# Substitutions in a minibinder against a MEKHLA domain-containing protein

The target is a MEKHLA domain-containing protein from Pseudomonadota, or possibly one domain of it.

Target sequence: MADPVPAQYFEEETAARIALIADSFERLLRRPLVPHGEDMVTALWEAPCAIVAHGIEADPVFFFGNRVALAAFECDAAGFTTMPSRLSAEEMLRDERQSLLDRVTRDDFINDYGGMRVSATGRRFRIDDAVVWNLIDAQGARHGQAATFTV

Starting binder sequence: MKTQKELLKELQAHYNAFLWAFNVAKARIDEVLEKGSVSEEEFREVKHALDNVAEFYGKIIETLEKLNQ

Modelled complex:
Amino acid sequence: MADPVPAQYFEEETAARIALIADSFERLLRRPLVPHGEDMVTALWEAPCAIVAHGIEADPVFFFGNRVALAAFECDAAGFTTMPSRLSAEEMLRDERQSLLDRVTRDDFINDYGGMRVSATGRRFRIDDAVVWNLIDAQGARHGQAATFTV
Amino acid sequence: MKTQKELLKELQAHYNAFLWAFNVAKARIDEVLEKGSVSEEEFREVKHALDNVAEFYGKIIETLEKLNQ
Repeated sequence: MADPVPAQYFEEETAARIALIADSFERLLRRPLVPHGEDMVTALWEAPCAIVAHGIEADPVFFFGNRVALAAFECDAAGFTTMPSRLSAEEMLRDERQSLLDRVTRDDFINDYGGMRVSATGRRFRIDDAVVWNLIDAQGARHGQAATFTV
Repeated sequence: MKTQKELLKELQAHYNAFLWAFNVAKARIDEVLEKGSVSEEEFREVKHALDNVAEFYGKIIETLEKLNQ
């Protein structure tokens, strides 16, 4: 039995934010994140890689995690989308962090990011070859940040 | 101005974050007990998780106070 797309992702404002994940990736990385089709929410949900995104609030909260990501983080969409992203984050060496910040500031994306993540049960897992990119709309406004990675 | 419905949603979100932080703290303590020793870095990880627990407990209380207005 396939896991259905969480209904919350189809709410109009949420679906628009989710579509920006793919649109921004394609603009910045010059390749599609998922195949183009009629339903971007479903395409991102079903993608074979993990895809997550958080907003721009002072303590950013996830607003999307696809099927692969939710399995890795051991939670459902309702729980995951109440999470400040920092609760799943690894600590990073100061020089490594600065290098990443410089690249994201310059390019609005980074490749080859990696590190340790923490699931809802406290389990550690490593991500490698992650791509991180800023979510930027057609008017140039920033709406958050997204990542894709293999688990 | 937040409605009661909005505050109840915030309360649920803070409780979920509290549980996540609590589960992480438990997992780190369990790992230390299984290993039989703790490094300074591992001890900092436990403390960091417990600091997050306290933070979200505070947010729960703050939200409850708003609901009680």

All structures here are computed, and each binding outcome is judged from the modelled interface rather than measured.

## N23I + N52L

In the prediction, the N23I + N52L candidate shows greatly reduced binding to the target, and the starting design remains the reference. On binder helix 1, N23 hydrogen-bonds to the backbone of target A120 and rests against T121. On helix 2, N52 hydrogen-bonds to target R86.

Both new side chains still touch the target, but neither can form a hydrogen bond. Binder A27 also loses target G122, and binder F56 loses target R86. The missing polar contacts are a likely cause, though the cost cannot be divided between the substitutions.

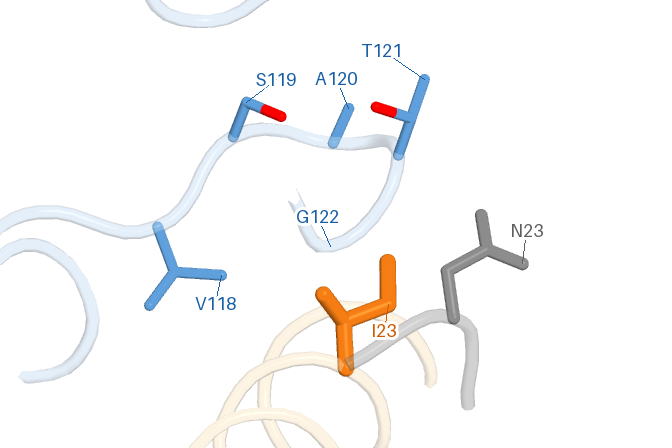
N23I beside target residues V118 to G122, with the old side chain in gray, the new one in orange and the target's residues in blue. Only one of the repeated predictions is pictured each time, with dashes for its possible hydrogen bonds; the discussion ignores those that don't recur across predictions.

## E41K

With E41K, predicted binding improves, and this candidate becomes the reference. Position 41 lies on binder helix 2, where neither glutamate nor lysine keeps a consistent contact with the target. Reversing the charge may ease repulsion among the binder's nearby glutamates, but the contacts do not explain the gain.

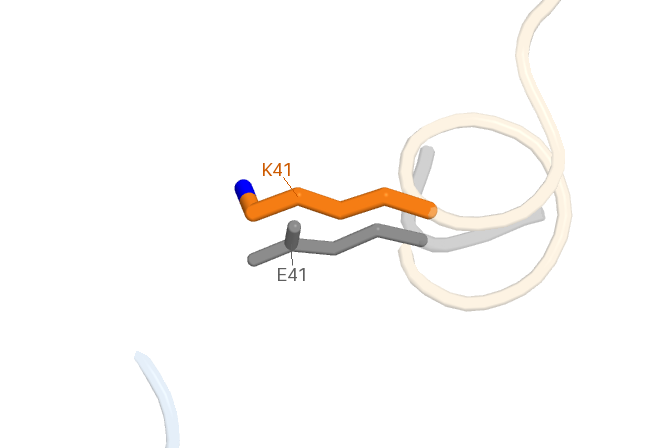
E41K, with no target residue close enough to be drawn.

## A13E + W20M

The A13E + W20M candidate shows much poorer computed binding and is set aside. Binder W20, on helix 1, lies against target F73, C75, M83, S119 and A120 and hydrogen-bonds to the S119 backbone. Methionine keeps target M83 and A120 and reaches L87 and V118, but gives up F73, C75 and the hydrogen bond. Binder V24 also parts from target V118.

Binder position 13 touches target T82 as either alanine or glutamate. Losing the broad indole ring and its NH donor is the likelier explanation, although W20M is not tested alone.

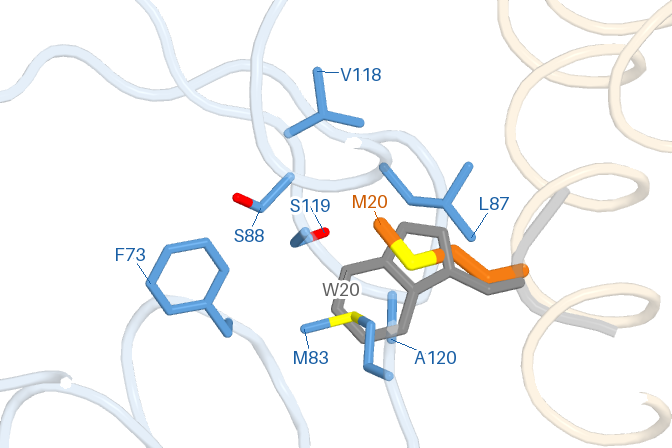
W20M among target residues F73, M83, L87, V118, S119 and A120.

## E31D

The E31D candidate probably binds about as well as the reference, going by the model, and is not adopted. Binder E31, on helix 1, forms a salt bridge with target R124, and aspartate preserves it despite being one methylene shorter. The flexible arginine can apparently meet a carboxylate at either length.

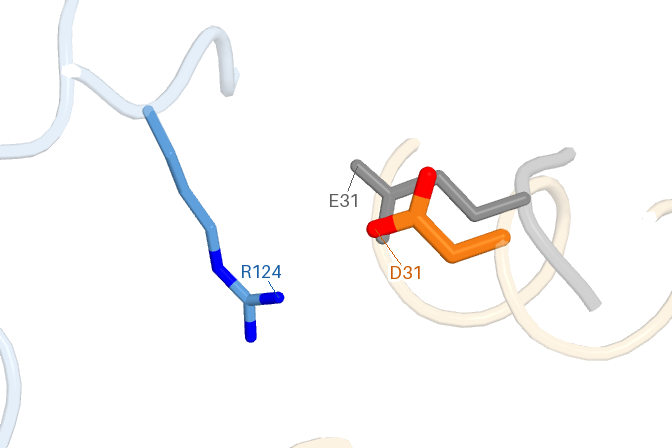
E31D beside target R124.

## E55R

Carrying E55R, the binder is predicted to engage the target far less readily, so E55 stays. This helix 2 glutamate forms a salt bridge with target R86, while also lying near the negative charge of target D59. Arginine removes that unfavorable pairing, but replaces the bridge with a positive charge beside R86. The result suggests that complementing R86 matters more than avoiding D59.

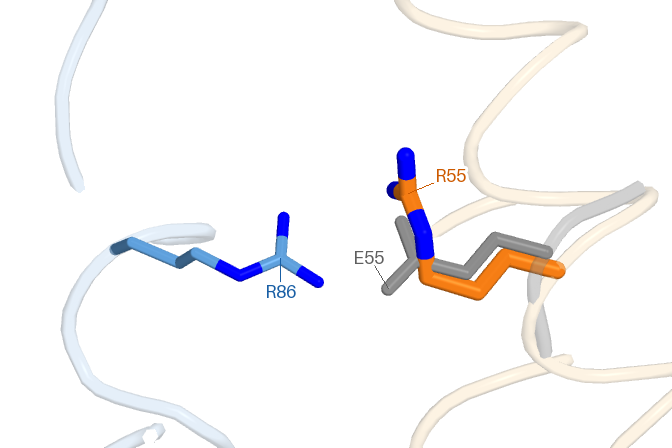
E55R beside target R86.

## A13L

The A13L candidate is expected to bind more weakly than the reference and is dropped. Binder A13, on helix 1, sits against target T82, whereas leucine only grazes T82 and V61. New contacts from binder N16 to target T82 and from binder A17 to target P84 do not compensate. The larger side chain seems to fit this spot less well than a methyl group.

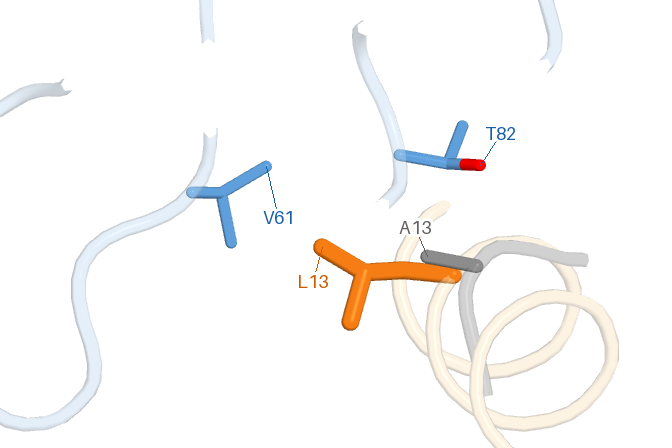
A13L with target V61 and T82.

## R28L + E45Q

The R28L + E45Q candidate shows sharply reduced binding in the model, leaving the reference unchanged. Binder R28, on helix 1, hydrogen-bonds to the backbone of target G122 and lies along target R124 despite their like charges. Binder E45, on helix 2, forms a salt bridge with R124, which may help the two arginines tolerate each other.

These interactions all disappear. Binder L28 meets target E90, Q45 only brushes target E90 and E91, and binder V24 loses target G122. Either substitution, or both, could account for the decline.

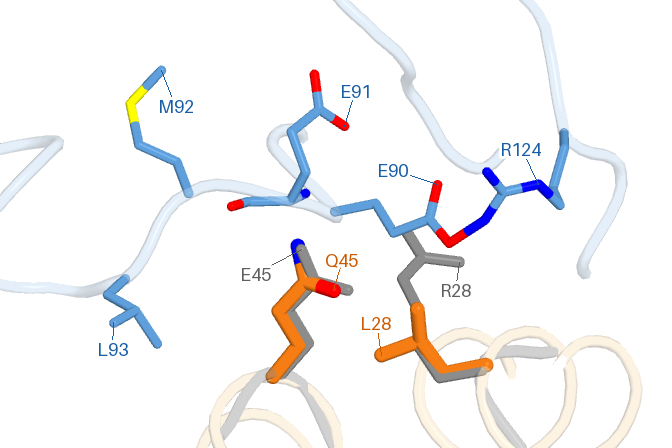
R28L + E45Q near target E90, E91 and R124, with the old binder laid onto the new pose.

## N23Q + A27V

For N23Q + A27V, predicted binding worsens greatly, and neither substitution is kept. Glutamine retains an amide at binder position 23 but loses the hydrogen bond to the backbone of target A120. One helical turn along, valine extends the contact of binder A27 with target G122 to V118 and R124.

The binder settles in a different position, and although it gains some contacts, its V24 and R28 both lose their hold on target G122. This stretch may fit too closely to accept a longer amide, a branched side chain or the two together.

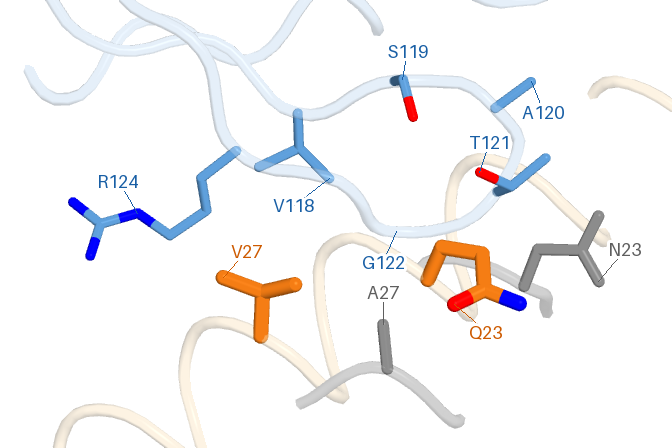
N23Q + A27V along target residues V118 to G122 and R124.

## A17V + D30N

The A17V + D30N candidate shows better computed binding and becomes the reference, with E41K retained. Binder A17, on helix 1, makes only glancing contact with target P84 and L87. Valine sits against target T82, M83 and P84, plausibly filling space that alanine leaves open.

Binder position 30 has no lasting target contact in either form. The gain comes despite losing the hydrogen bond from binder N16 to target T82 and the contact of binder F56 with target R86. Valine offers the more visible explanation, but this pair does not isolate it.

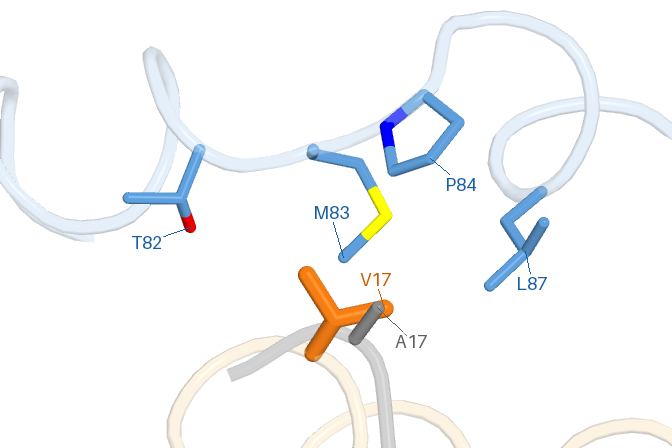
A17V with target T82, M83, P84 and L87.

## N23F + V24T

By the prediction, the N23F + V24T candidate probably binds far worse, and it is not carried forward. Phenylalanine at binder position 23 still touches target T121 but cannot hydrogen-bond to the A120 backbone. Threonine at 24 keeps target V118, loses G122 and puts a hydroxyl where valine has a methyl.

Isoleucine, glutamine and phenylalanine at 23 all lose the same hydrogen bond in much weaker predicted binders. That points to a need for asparagine, with the caveat that each comes with a second substitution.

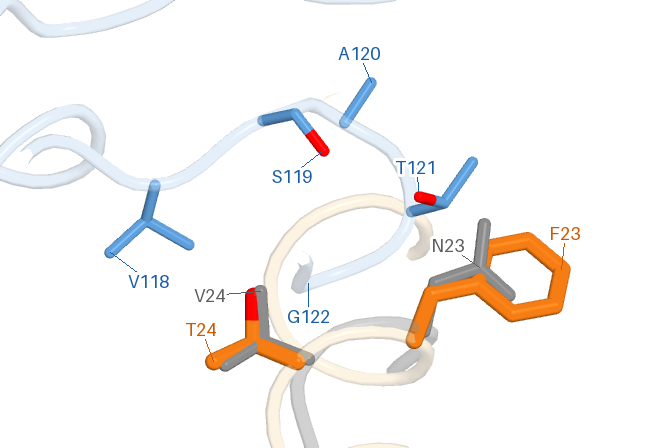
N23F + V24T beside target residues V118 to G122.

## E62K

With E62K, the binder is predicted to engage the target much as before, and the reference keeps E62. Neither side chain at this helix 2 position makes a persistent target contact. Since this is the same charge reversal as E41K, added positive charge alone does not appear sufficient for a gain.

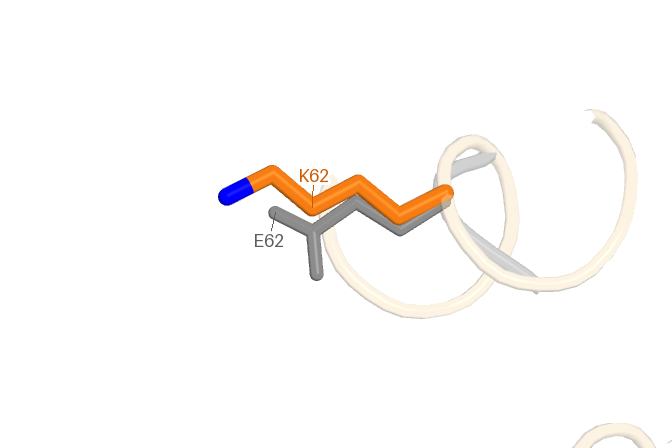
E62K, with no target residue near enough to appear.

## V17A + E55R

The V17A + E55R candidate is expected to bind far more weakly than the reference and is discarded. Returning binder position 17 to alanine trades its fit against target T82, M83 and P84 for faint contact with P84 and L87. Binder R55 again puts a like charge beside target R86 in place of a salt bridge. Hydrogen bonds return from binder N16 to target T82 and from binder N52 to target R86, evidently without making up the difference.

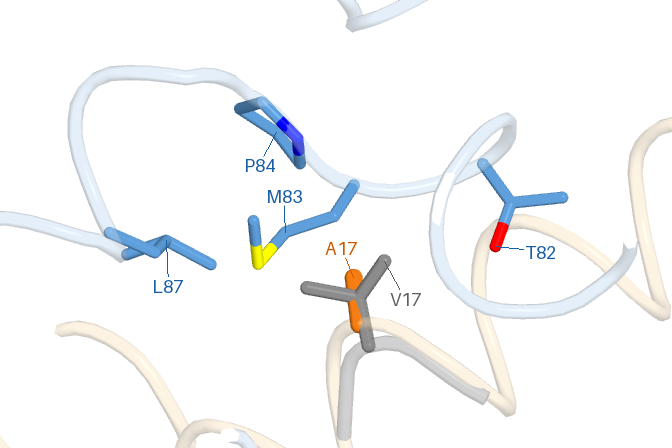
V17A with target T82, M83, P84 and L87.

## E55R with V17 in place

E55R alone shows reduced predicted binding against the present reference and is again rejected. As before, attraction to target R86 gives way to a pairing of positive charges. The decline is smaller than for V17A + E55R, and these two candidates differ only at binder position 17, which supports a contribution from the valine itself.

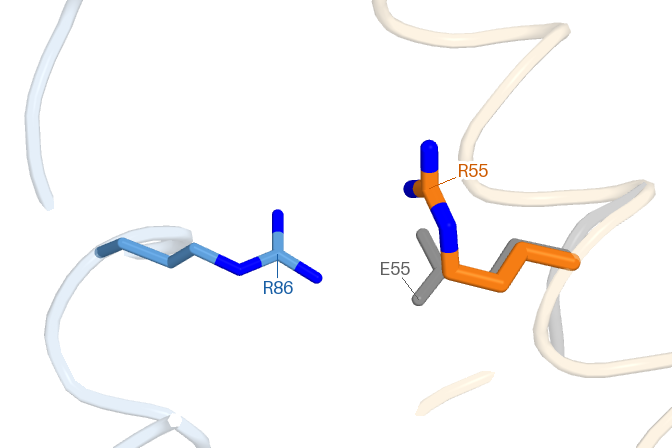
E55R and target R86.

## V24D + A27G

With V24D + A27G, modelled binding worsens greatly, and the reference stands. Aspartate at binder position 24 loses target G122 and holds a charge against the nonpolar target V118. Glycine at 27 removes the methyl that touches G122 and is generally poor at sustaining a helix.

The effects spread along helix 1. Binder W20 and R28 lose their hydrogen bonds to the target backbone, and binder V17 loses target M83. The small nonpolar residues may therefore help seat their neighbors, though their separate roles are unresolved.

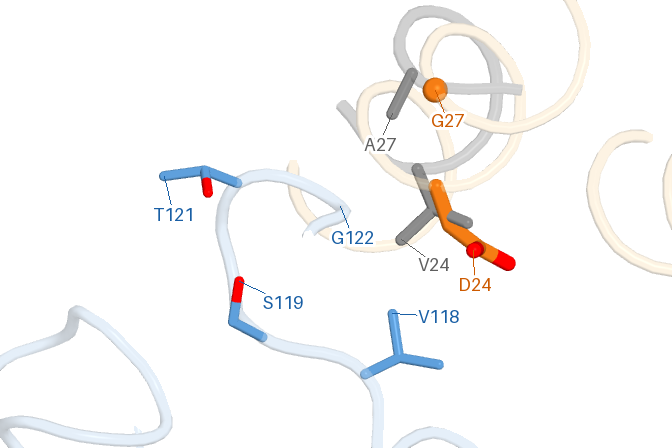
V24D + A27G with target V118, S119, T121 and G122.

## V17M + R28Y

The V17M + R28Y candidate shows much poorer predicted binding and is not kept. Methionine at binder position 17 retains target T82 and P84 but loses M83. Tyrosine at 28 still touches target R124, but hydrogen-bonds to target E90 instead of the G122 backbone.

Binder E45 gains contacts with target E90 and E91, while binder W20 loses target F80 and its bond to S119, and binder V24 loses G122. Contacts around E90 seem a poor exchange for the original ones, although either substitution could be responsible.

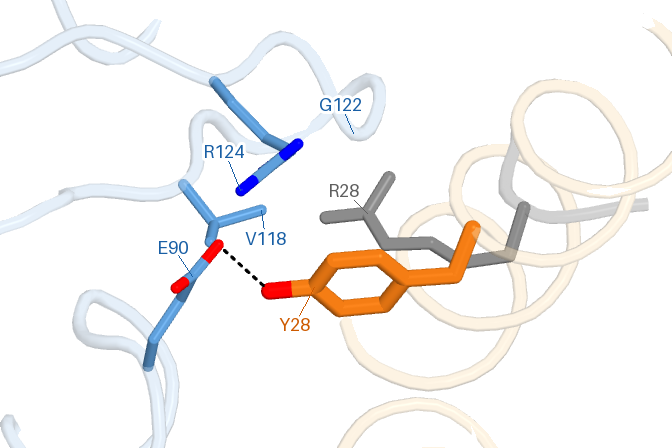
R28Y among target E90, V118, G122 and R124.

## E31S + E55P

The model suggests that the E31S + E55P candidate probably binds far worse, so both glutamates stay. Serine at binder position 31 scarcely reaches target R124, and proline at 55 has no stable target contact, so the salt bridges from these positions to target R124 and R86 vanish together. Proline may also distort helix 2 because it lacks a backbone NH. The cost of E31S by itself remains unknown.

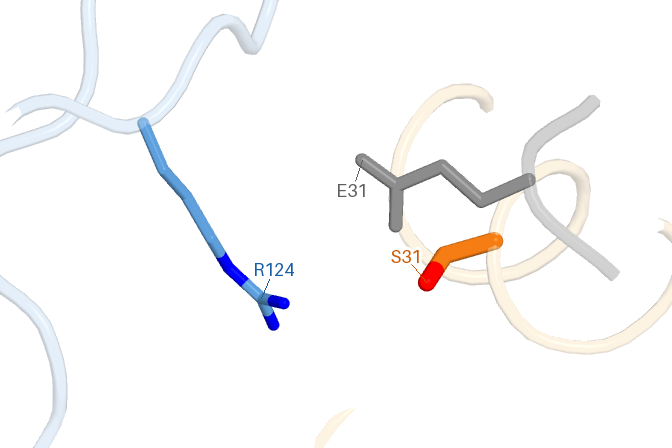
E31S beside target R124.

## R28W

Bearing R28W, the binder is predicted to engage the target much less readily, and R28 is retained. Tryptophan lies against target E90 and R124 but lacks the hydrogen bond to the G122 backbone. Binder V24 loses G122 as well, and binder E45 exchanges its salt bridge with target R124 for a hydrogen bond to the backbone of target E91.

This single substitution shows that position 28 matters in its own right. Leucine, tyrosine and tryptophan all meet target E90 and give up G122, suggesting that arginine's long reach and hydrogen-bond donors hold this region in register.

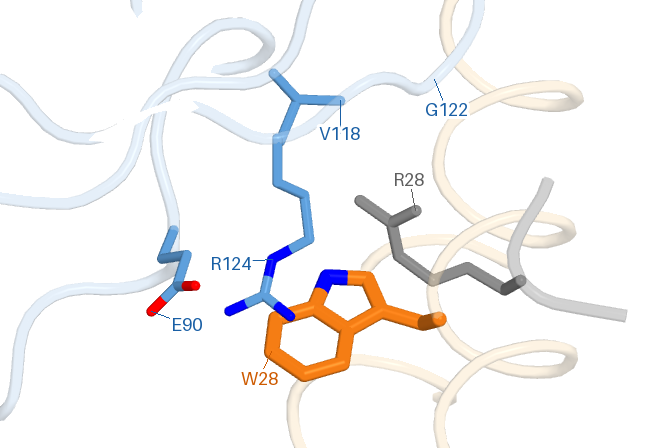
R28W among target E90, V118, G122 and R124.

## A21T + E42D

The A21T + E42D candidate is expected to bind more strongly than the reference, and both substitutions are adopted. Binder A21, on helix 1, has no regular target contact, while threonine just reaches target L87. Position 42, on helix 2, makes no sustained contact as either acid. So light a touch does little to explain the gain, and neither substitution can be credited alone.

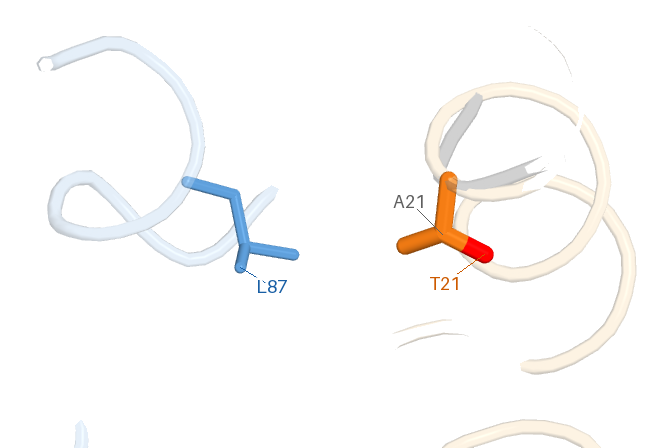
A21T beside target L87.

## A17V + A21T + D30N + E41K + E42D

The best design overall carries these five substitutions. Its predicted binding is far better than that of the starting design, and its interface is modelled with confidence.

Final binder sequence: MKTQKELLKELQAHYNVFLWTFNVAKARINEVLEKGSVSEKDFREVKHALDNVAEFYGKIIETLEKLNQ

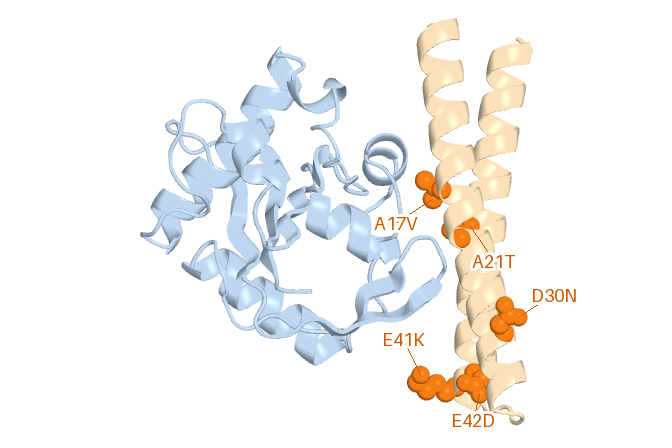
The whole final complex, with the target in pale blue, the binder in pale orange and the side chains that differ from the start as orange spheres.

## What this target wants from a binder

The predictions favor a helix that follows target V118 to G122 closely and hydrogen-bonds to its backbone. Binder W20 pairs with target S119, N23 with target A120 and R28 with target G122, while the tryptophan ring also covers target F73, C75, F80 and M83. Of these binder residues, only R28 is tested alone.

Around them, the models prefer compact nonpolar side chains on the binder: alanine at 13 against target T82, valine at 17 against target T82 to P84, valine at 24 against target V118 and G122, and alanine at 27 against G122. Binder F56 lies against target P84 and L87, though no alternative is tried.

Acidic binder residues are favored opposite the target's arginines, with E55 facing R86, and E45 and either glutamate or aspartate at 31 facing R124. Binder K41 is worth keeping although its benefit is unexplained, while T21, N30 and D42 have support only as members of pairs.

The predictions disfavor leucine at binder position 13, arginine at 55 and hydrophobic or aromatic replacements for R28. They also weigh against combinations that remove W20 or N23, make position 24 polar or change the size of A27. Across these candidates, new contacts do not make up for losing the hydrogen bonds to the backbone of target S119, A120 or G122.